# Mutating an antibody Fv against an acyl carrier protein

A leucine on one helix, with an arginine beside it and a run of acidic residues just beyond, marked this site on an acyl carrier protein from Actinomycetes. All structures and binding changes described here were computed from predicted interfaces, and none was measured.

Target: MTVRDELAALVSAASDGEVSRAEVLAADSLPDIGVTSLTILRLVDAVEDRYGLALDLDADATFLHTLDGLVEHVTARADQR

Starting Fv: VH: QVQLVQSGAEVKKPGSSVKVSCKASGGSFDIITISWVRQAPGQGLEWMGWIILNFGITNYAQKFQGRVIITADESSNTAYMELNSLKSEDTAVYYCAKGRPFFKSLSGPTIIYLPSIWGQGTMVTVSS VL: DIVLTQTPLSLPVSLGDQASISCRSSQSLLHSNGKTYLHWYLQKPGQSPKLLIYKVSIRFSGVPDRFSGSGSGTDFTLKISRVEAEDLGVYFCSQTDESNVITFGAGTKLELK

The predicted pose of the binder on its target:
């Protein structure tokens, strides 16, 4: 399973299934498919636990609004470890 | 970048009250928890309580229950801490700090907070 | 409330030394979700505390990799691989329990010999 597939599943789970994994994989923007700010906060916890990475919510967090942004951020941070 | 700015230093007499403000600015998310922590001169950190700004839900440390009132104005992103019946041992620097939320599960409602970004502190001196 | 006991209370060092600070809790910090919410802060003289490490081992943004955290259950450790002058100050451990009550250790002062 790719990092992209894993993150899409985490987004879906953080939404309590309100947004499917398939919808996440197809979307350009997570808010546009109904991913709420609360879902994004839950997703942050899951991503940090899954990948052992710190996500800085006190800086620019716009990368959280797209699956591509999440993938890029996670893979770049994994290389810094 | 998130910033927390607190009101200025205060000198109070025993038996009076103090109300310290903490204004939050910056950041990407609307859900903000503010904790209040104090530090007496030369001593460690003592948590007083927190508030979830947009819901007004509070949790107080047992030591301060009945003496502390934490309130918020969501429209201005400002939290307030009022400490009543002041005594000389309440002389301390009072800090506010932004809470970092955590969840027990991906879909669960439980939120666990920690102080992440701290204000500059407000010295409150209680003397006769 | 959960009590956190730090040792040592004072840790004299030379620049470049390794430093190790212990935090022990009065009861297990393992939450029902399998996670541990044990955190470390540094307070430099005249400054507000700054978050260093949260959830045992996650370095906060901007924290150098010479800082590391470890531990489980009741025993936790903060390590600094090579102490620099900017690392001097008081280190606090902190925990958030399942009722969202926060407690702090008494602090460990990292100071020059």
């Amino acid at each position: 399973m790719t990092v992209r597939d894993e993150l899409a599943a985490l987004v879906s789970a953080a939404s309590d299934g309100e947004v499917s994994r398939a919808e996440v994989l197809a979307a350009d923007s997570l808010p546009d498919i109904g991913v709420t700010s609360l879902t994004i906060l839950r997703l942050v916890d899951a991503v940090e636990d899954r990948y052992g990475l710190a996500l800085d919510l006190d800086a620019d967090a716009t990368f959280l609004h797209t699956l591509d942004g999440l993938v890029e951020h996670v893979t770049a941070r994994a290389d810094q470890r | 970048q998130v910033q927390l700015v607190q009101s200025g230093a205060e000198v109070k007499k025993p038996g009076s009250s103090v109300k310290v403000s903490c204004k939050a600015s910056g950041g990407s998310f609307d859900i903000i928890t503010i904790s209040w922590v104090r530090q007496a001169p030369g001593q460690g950190l003592e948590w007083m309580g927190w508030i979830i700004l947009n819901f007004g839900i509070t949790n107080y440390a047992q030591k301060f229950q009945g003496r502390v009132i934490i309130t918020a104005d969501e429209s201005s992103n400002t939290a307030y801490m009022e400490l009543n019946s002041l005594k000389s041992e309440d002389t301390a620097v009072y800090y506010c700090a932004k809470g970092r939320p955590f969840f027990k599960s991906l879909s669960g409602p439980t939120i666990i907070y920690l102080p992440s970004i701290w204000g500059q502190g407000t010295m409150v001196t209680v003397s006769s | 409330d959960i009590v956190l006991t730090q040792t040592p209370l004072s840790l004299p060092v030379s620049l470049g030394d390794q430093a190790s600070i212990s935090c022990r809790s009065s009861q297990s910090l393992l939450h029902s979700n399998g996670k541990t919410y044990l955190h470390w802060y540094l307070q430099k003289p005249g400054q507000s505390p700054k978050l260093l490490i949260y959830k045992v081992s996650i370095r906060f943004s901007g924290v150098p990799d010479r800082f590391s955290g470890s531990g489980s259950g009741t025993d936790f450790t903060l390590k600094i691989s090579r102490v620099e002058a900017e690392d001097l100050g008081v280190y606090f451990c902190s925990q958030t329990d399942e009722s969202n009550v926060i407690t702090f250790g008494a602090g460990t002062k990292l100071e020059l010999k």

Numbering is sequential along each chain and follows no antibody scheme. Binder residues carry VH or VL, and unprefixed residues belong to the target.

In the starting model, that leucine, L41, was surrounded by VH F29, VH I31, VH P101 and VH F103. Salt bridges joined VH R100 to E48, VH K98 to D58, and both VL K35 and VL K55 to D49. This design served as the first lead.

## VH F29Y + VH P109V + VL R59F

Scoring of this triple variant placed its predicted binding below the starting design. VH F29 had lain against I40, L41, L57, A61 and L64, whereas VH P109 only grazed R42 and VL R59 only grazed A54. The variant gave no reliable pose. A hydroxyl may have been unwelcome on that nonpolar patch, but the three effects could not be separated.

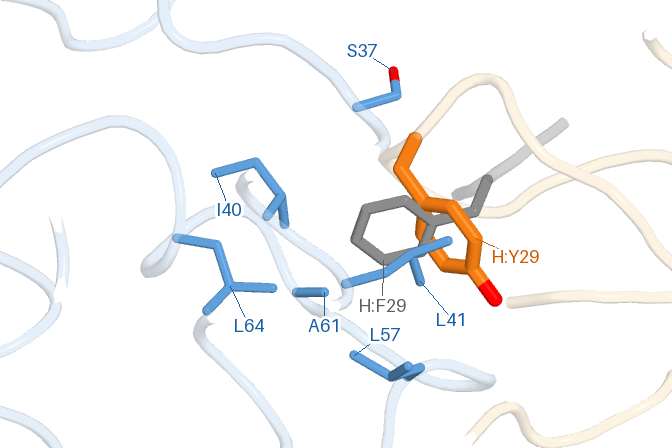
VH F29Y near I40, L41, L57 and L64, with the old side chain in gray, the new one in orange and target residues in blue. Throughout, dashed lines are the polar contacts of just the one model drawn; the text follows the consensus of the predictions, so the two can differ.

## VH F102V

After VH F102V, predicted affinity was lower. The phenylalanine, in CDR-H3, had rested against D45, and the valine variant could not be placed with confidence. A short, branched side chain may have supported the loop less well, and the starting design remained the lead.

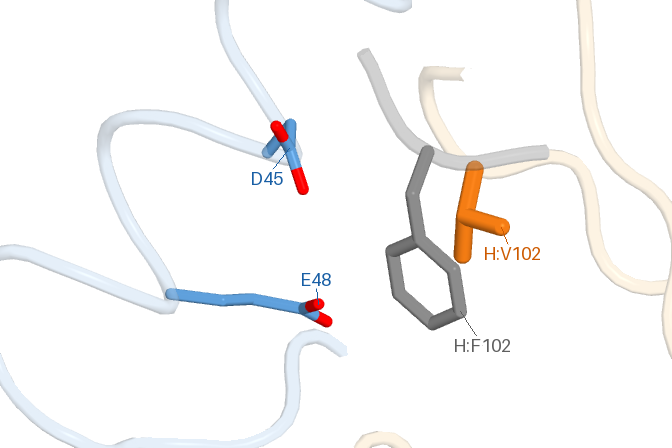
VH F102V beside D45 and E48.

## VH S28F

My read on VH S28F from the model: probably a gain in affinity. The CDR-H1 serine had only brushed L57, A59 and A61, while the ring settled onto A61 and T62. Covering that surface plausibly outweighed the loss of contact between VH I31 and L41. This variant became the current lead.

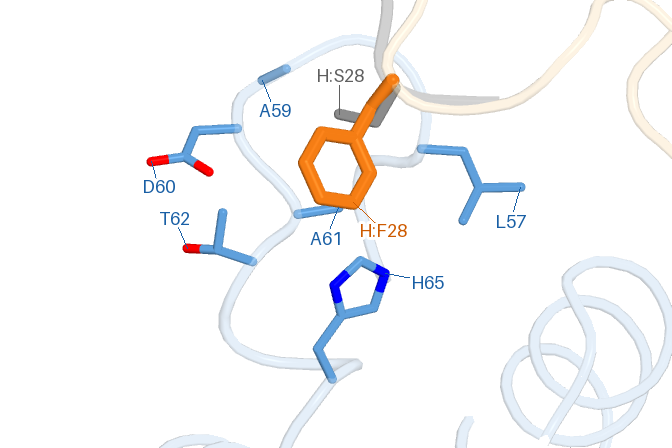
VH S28F with A59, A61, T62 and H65.

## VH F103D

VH F103D fell below the current lead in predicted binding. The ring had covered L38, L41 and R42, with its backbone hydrogen-bonded to D45. Aspartate stayed against R42 and formed a salt bridge to it, but gave up both leucines and the hydrogen bond. An exposed charge pair was apparently poor compensation for that packing.

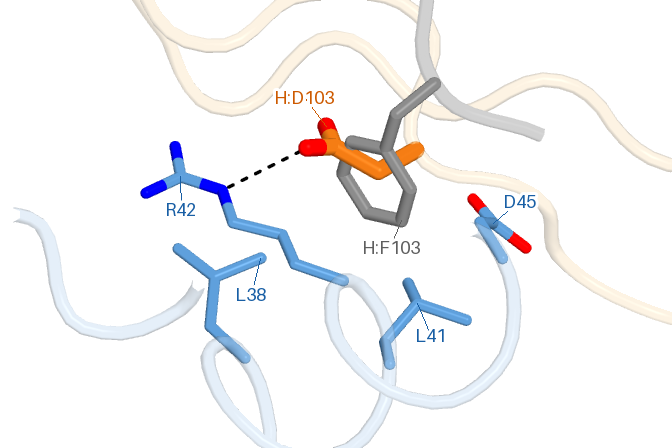
VH F103D with L38, L41, R42 and D45.

## VL I58W

After VL I58W, computed affinity was about the same. This CDR-L2 isoleucine had touched A54, and tryptophan extended the contact to E48, G52 and L53. Nearby salt bridges also shifted, with VL K55 trading D45 for E48. The wider footprint brought no clear benefit, so isoleucine stayed.

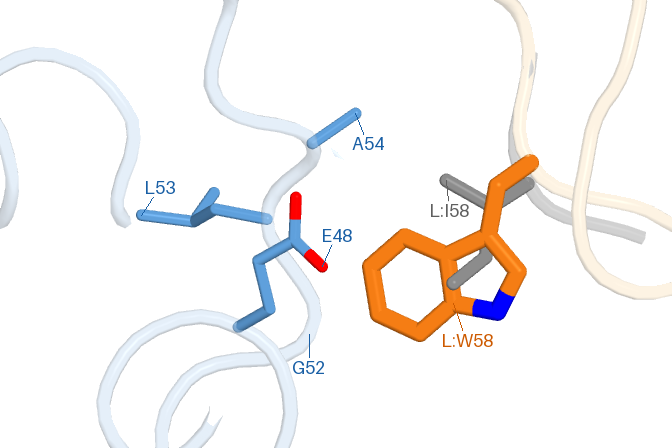
VL I58W with E48, G52, L53 and A54.

## VH F102Y

I read the prediction for VH F102Y as a probable loss in affinity. Tyrosine lay against D45 just as phenylalanine had, so the contacts did not explain the difference. The hydroxyl may have shed water without finding a partner. Phenylalanine was retained.

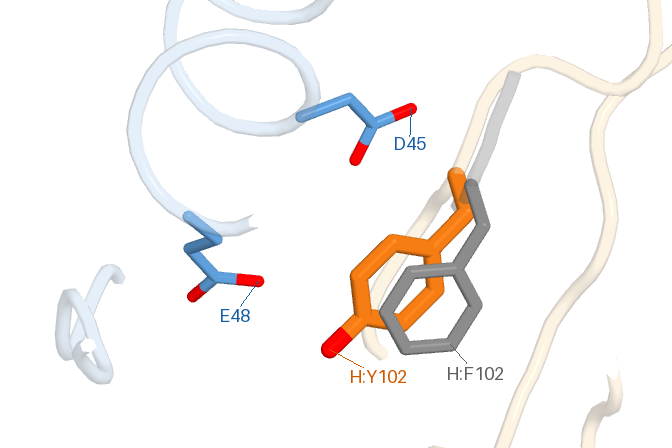
VH F102Y beside D45 and E48.

## VH F28M

Scoring put VH F28M roughly level with the current lead in predicted binding. Methionine covered A61 and T62 as the ring had, suggesting that nonpolar bulk mattered more here than aromaticity. The lead kept its phenylalanine.

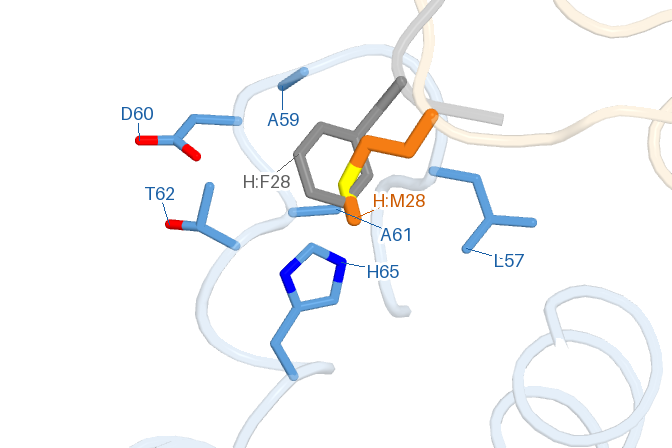
VH F28M with A59, A61, T62 and H65.

## VH F102I

After VH F102I, expected affinity was far lower. No trustworthy pose emerged to compare with the ring's contact on D45. Since valine and tyrosine had also lost ground, neither hydrophobicity nor aromaticity alone seemed sufficient, and the position probably suited the particular shape of phenylalanine.

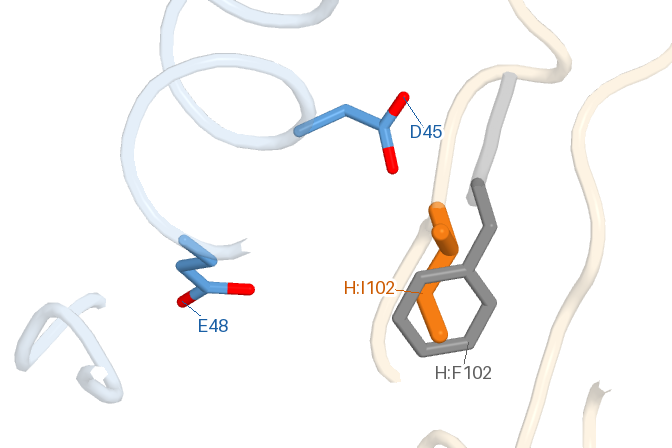
VH F102I beside D45 and E48.

## VH F103E + VL Y54N + VL S61K

My read on this combination, as modelled: probably a large loss in affinity. VH F103 had covered L38, L41 and R42, framework residue VL Y54 had hydrogen-bonded to E48, and VL S61 in CDR-L2 had done so to D56. The mutations put all these contacts at risk together, and without a dependable pose I could not apportion the damage. None was kept.

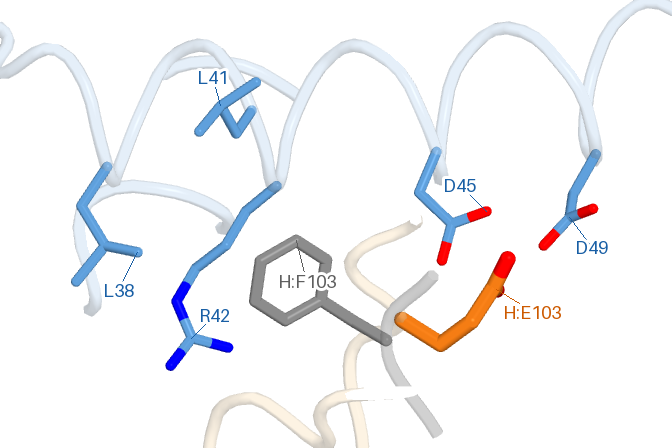
VH F103E, with the variant laid onto the earlier design's pose, near L38, L41, R42 and D45.

## VH G99M + VH L114A + VH I117V

These CDR-H3 mutations placed the variant above the current lead in predicted binding. Neither VH position 99 nor 114 held a steady target contact before or after, and VH V117 met D58 as isoleucine had.

The differences appeared elsewhere. Hydrogen bonds formed from VH D30 to S37 and from VH S116 to D58, and VH R100 gained a salt bridge to D45, while VH F102 and VL K55 loosened their hold on that aspartate. The loop may have settled differently, though no single mutation could be credited. All three were carried forward.

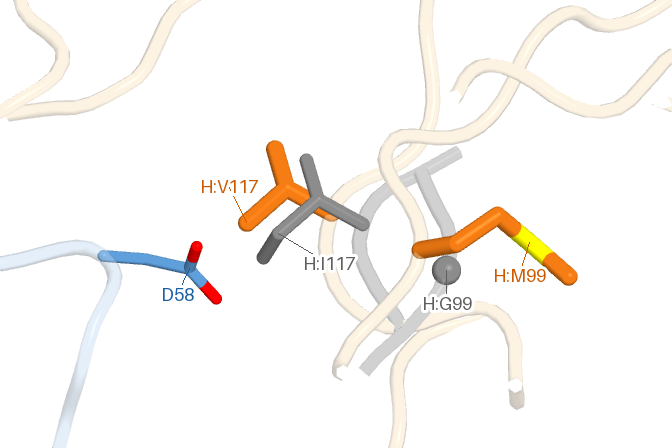
VH I117V and VH G99M with D58.

## VH F28S + VH M99A + VH F102I

After these three mutations, predicted affinity was far lower. Returning to VH S28 removed the ring's contacts with A61, T62 and, by then, H65, and neighboring VH F29 lost L41 and L57. VH A99, like the methionine, made no steady contact, while VH I102 pressed on D45, which the ring had only skimmed. The result agreed with the single mutations at VH positions 28 and 102, but left the effect of VH M99A unknown. The lead was unchanged.

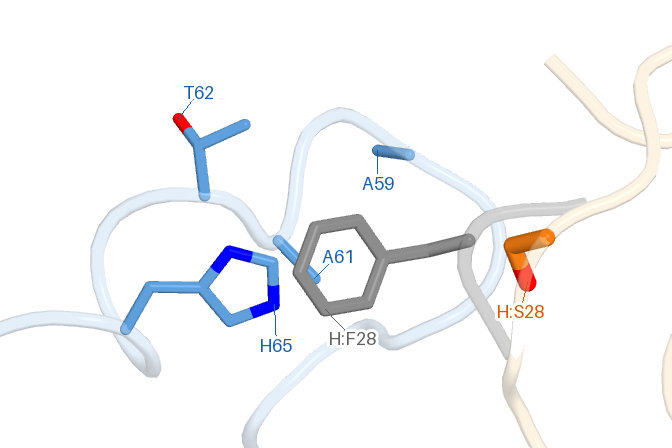
VH F28S with A59, A61, T62 and H65.

## VH F103N

I read the model's verdict on VH F103N as probably a large loss in affinity. Asparagine preserved the contacts with L41 and R42 and the backbone hydrogen bond to D45, but lost L38, as did VH I31. As with aspartate, a small polar group seemed unable to replace a broad ring over the leucines, and phenylalanine stayed.

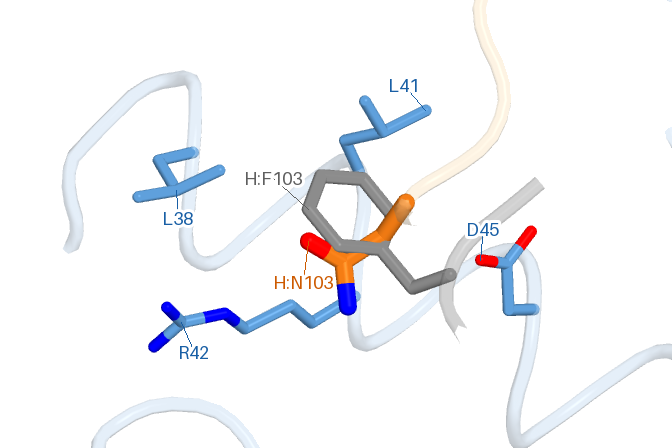
VH F103N with L38, L41, R42 and D45.

## VL F60H

Scoring placed VL F60H above the current lead in predicted binding. The CDR-L2 phenylalanine had made glancing contact with D56 and D58, and histidine grazed only D56. Elsewhere, VH D30 lost S37 and VH I31 lost L38, so the contacts offered no explanation. A more polar ring may have suited this acidic edge. The mutation joined the lead.

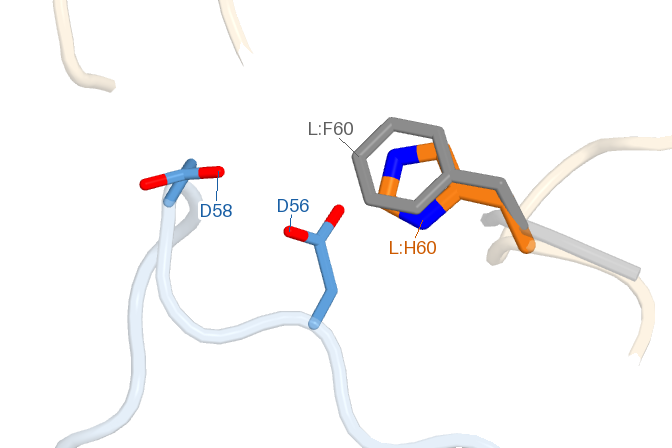
VL F60H near D56 and D58.

## VH G108P

After VH G108P, computed affinity was higher. The glycine backbone had hydrogen-bonded to R42, whereas proline made no lasting target contact. Along the same CDR-H3 loop, however, VH P101 gained L57 and VH L106 gained D16 and L38. Proline restricts the backbone and may have favored a shape that packed better. It was carried forward.

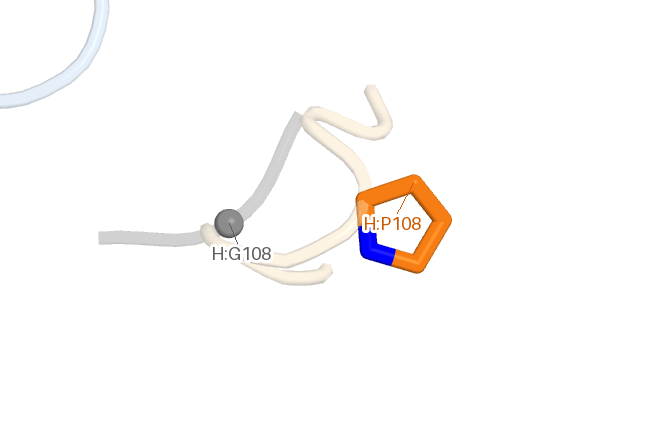
VH G108P, with the old binder laid onto the new pose and no target residue close enough to be drawn.

## VH R100N

My read on the prediction for VH R100N: probably a large loss in affinity. This CDR-H3 arginine had paired with E48, hydrogen-bonded to the L55 backbone and lain along L57. Asparagine, shorter and neutral, scarcely reached L57 and D58. VL K55 picked up a salt bridge to E48, apparently an inadequate substitute, and arginine was retained.

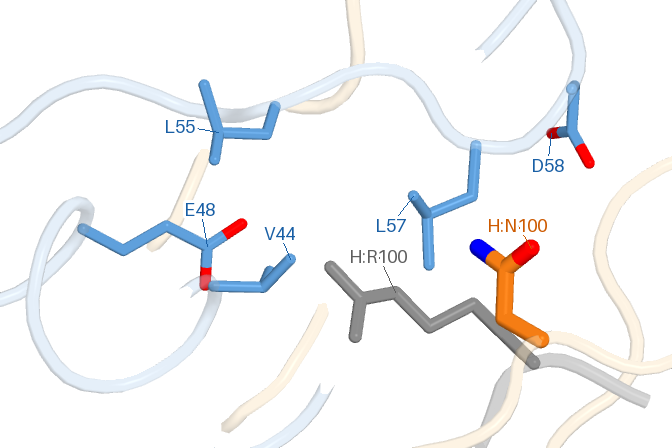
VH R100N with E48, L55, L57 and D58.

## The final design and what the target favored

The best design combined VH S28F + VH G99M + VH G108P + VH L114A + VH I117V + VL F60H. Its predicted binding was far better than that of the starting Fv, and its interface was modelled with confidence.

Final Fv: VH: QVQLVQSGAEVKKPGSSVKVSCKASGGFFDIITISWVRQAPGQGLEWMGWIILNFGITNYAQKFQGRVIITADESSNTAYMELNSLKSEDTAVYYCAKMRPFFKSLSPPTIIYAPSVWGQGTMVTVSS VL: DIVLTQTPLSLPVSLGDQASISCRSSQSLLHSNGKTYLHWYLQKPGQSPKLLIYKVSIRHSGVPDRFSGSGSGTDFTLKISRVEAEDLGVYFCSQTDESNVITFGAGTKLELK

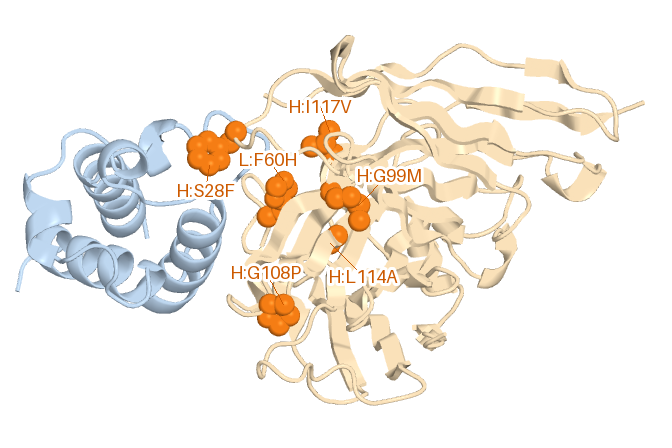
The final complex, with the target in pale blue, the binder in pale orange and side chains that differ from the start as orange spheres.

The predictions favored broad nonpolar cover, with VH F103 over L38 and L41, and phenylalanine or methionine at VH position 28 over A61 and T62. VH F29 lay on L41 and L57, although it was never mutated alone. Phenylalanine was also the best residue tried at VH position 102, despite little direct contact.

On the acidic side, they favored the long, positive side chain of VH R100, reaching both E48 and the L55 backbone. The final model also paired VH K98 with D58, VL K35 with D45 and D49, VL K55 with D45 and VL Y54 with E48, though their individual worth was untested. Away from close contact, VH P108, VL H60 and the combined mutations at VH positions 99, 114 and 117 were preferred, with only VH V117 among them packing against the target.

The predictions argued against small polar residues at VH position 103, even for a new salt bridge, against valine, isoleucine or tyrosine at VH position 102, and against trading VH R100 for a short, neutral side chain.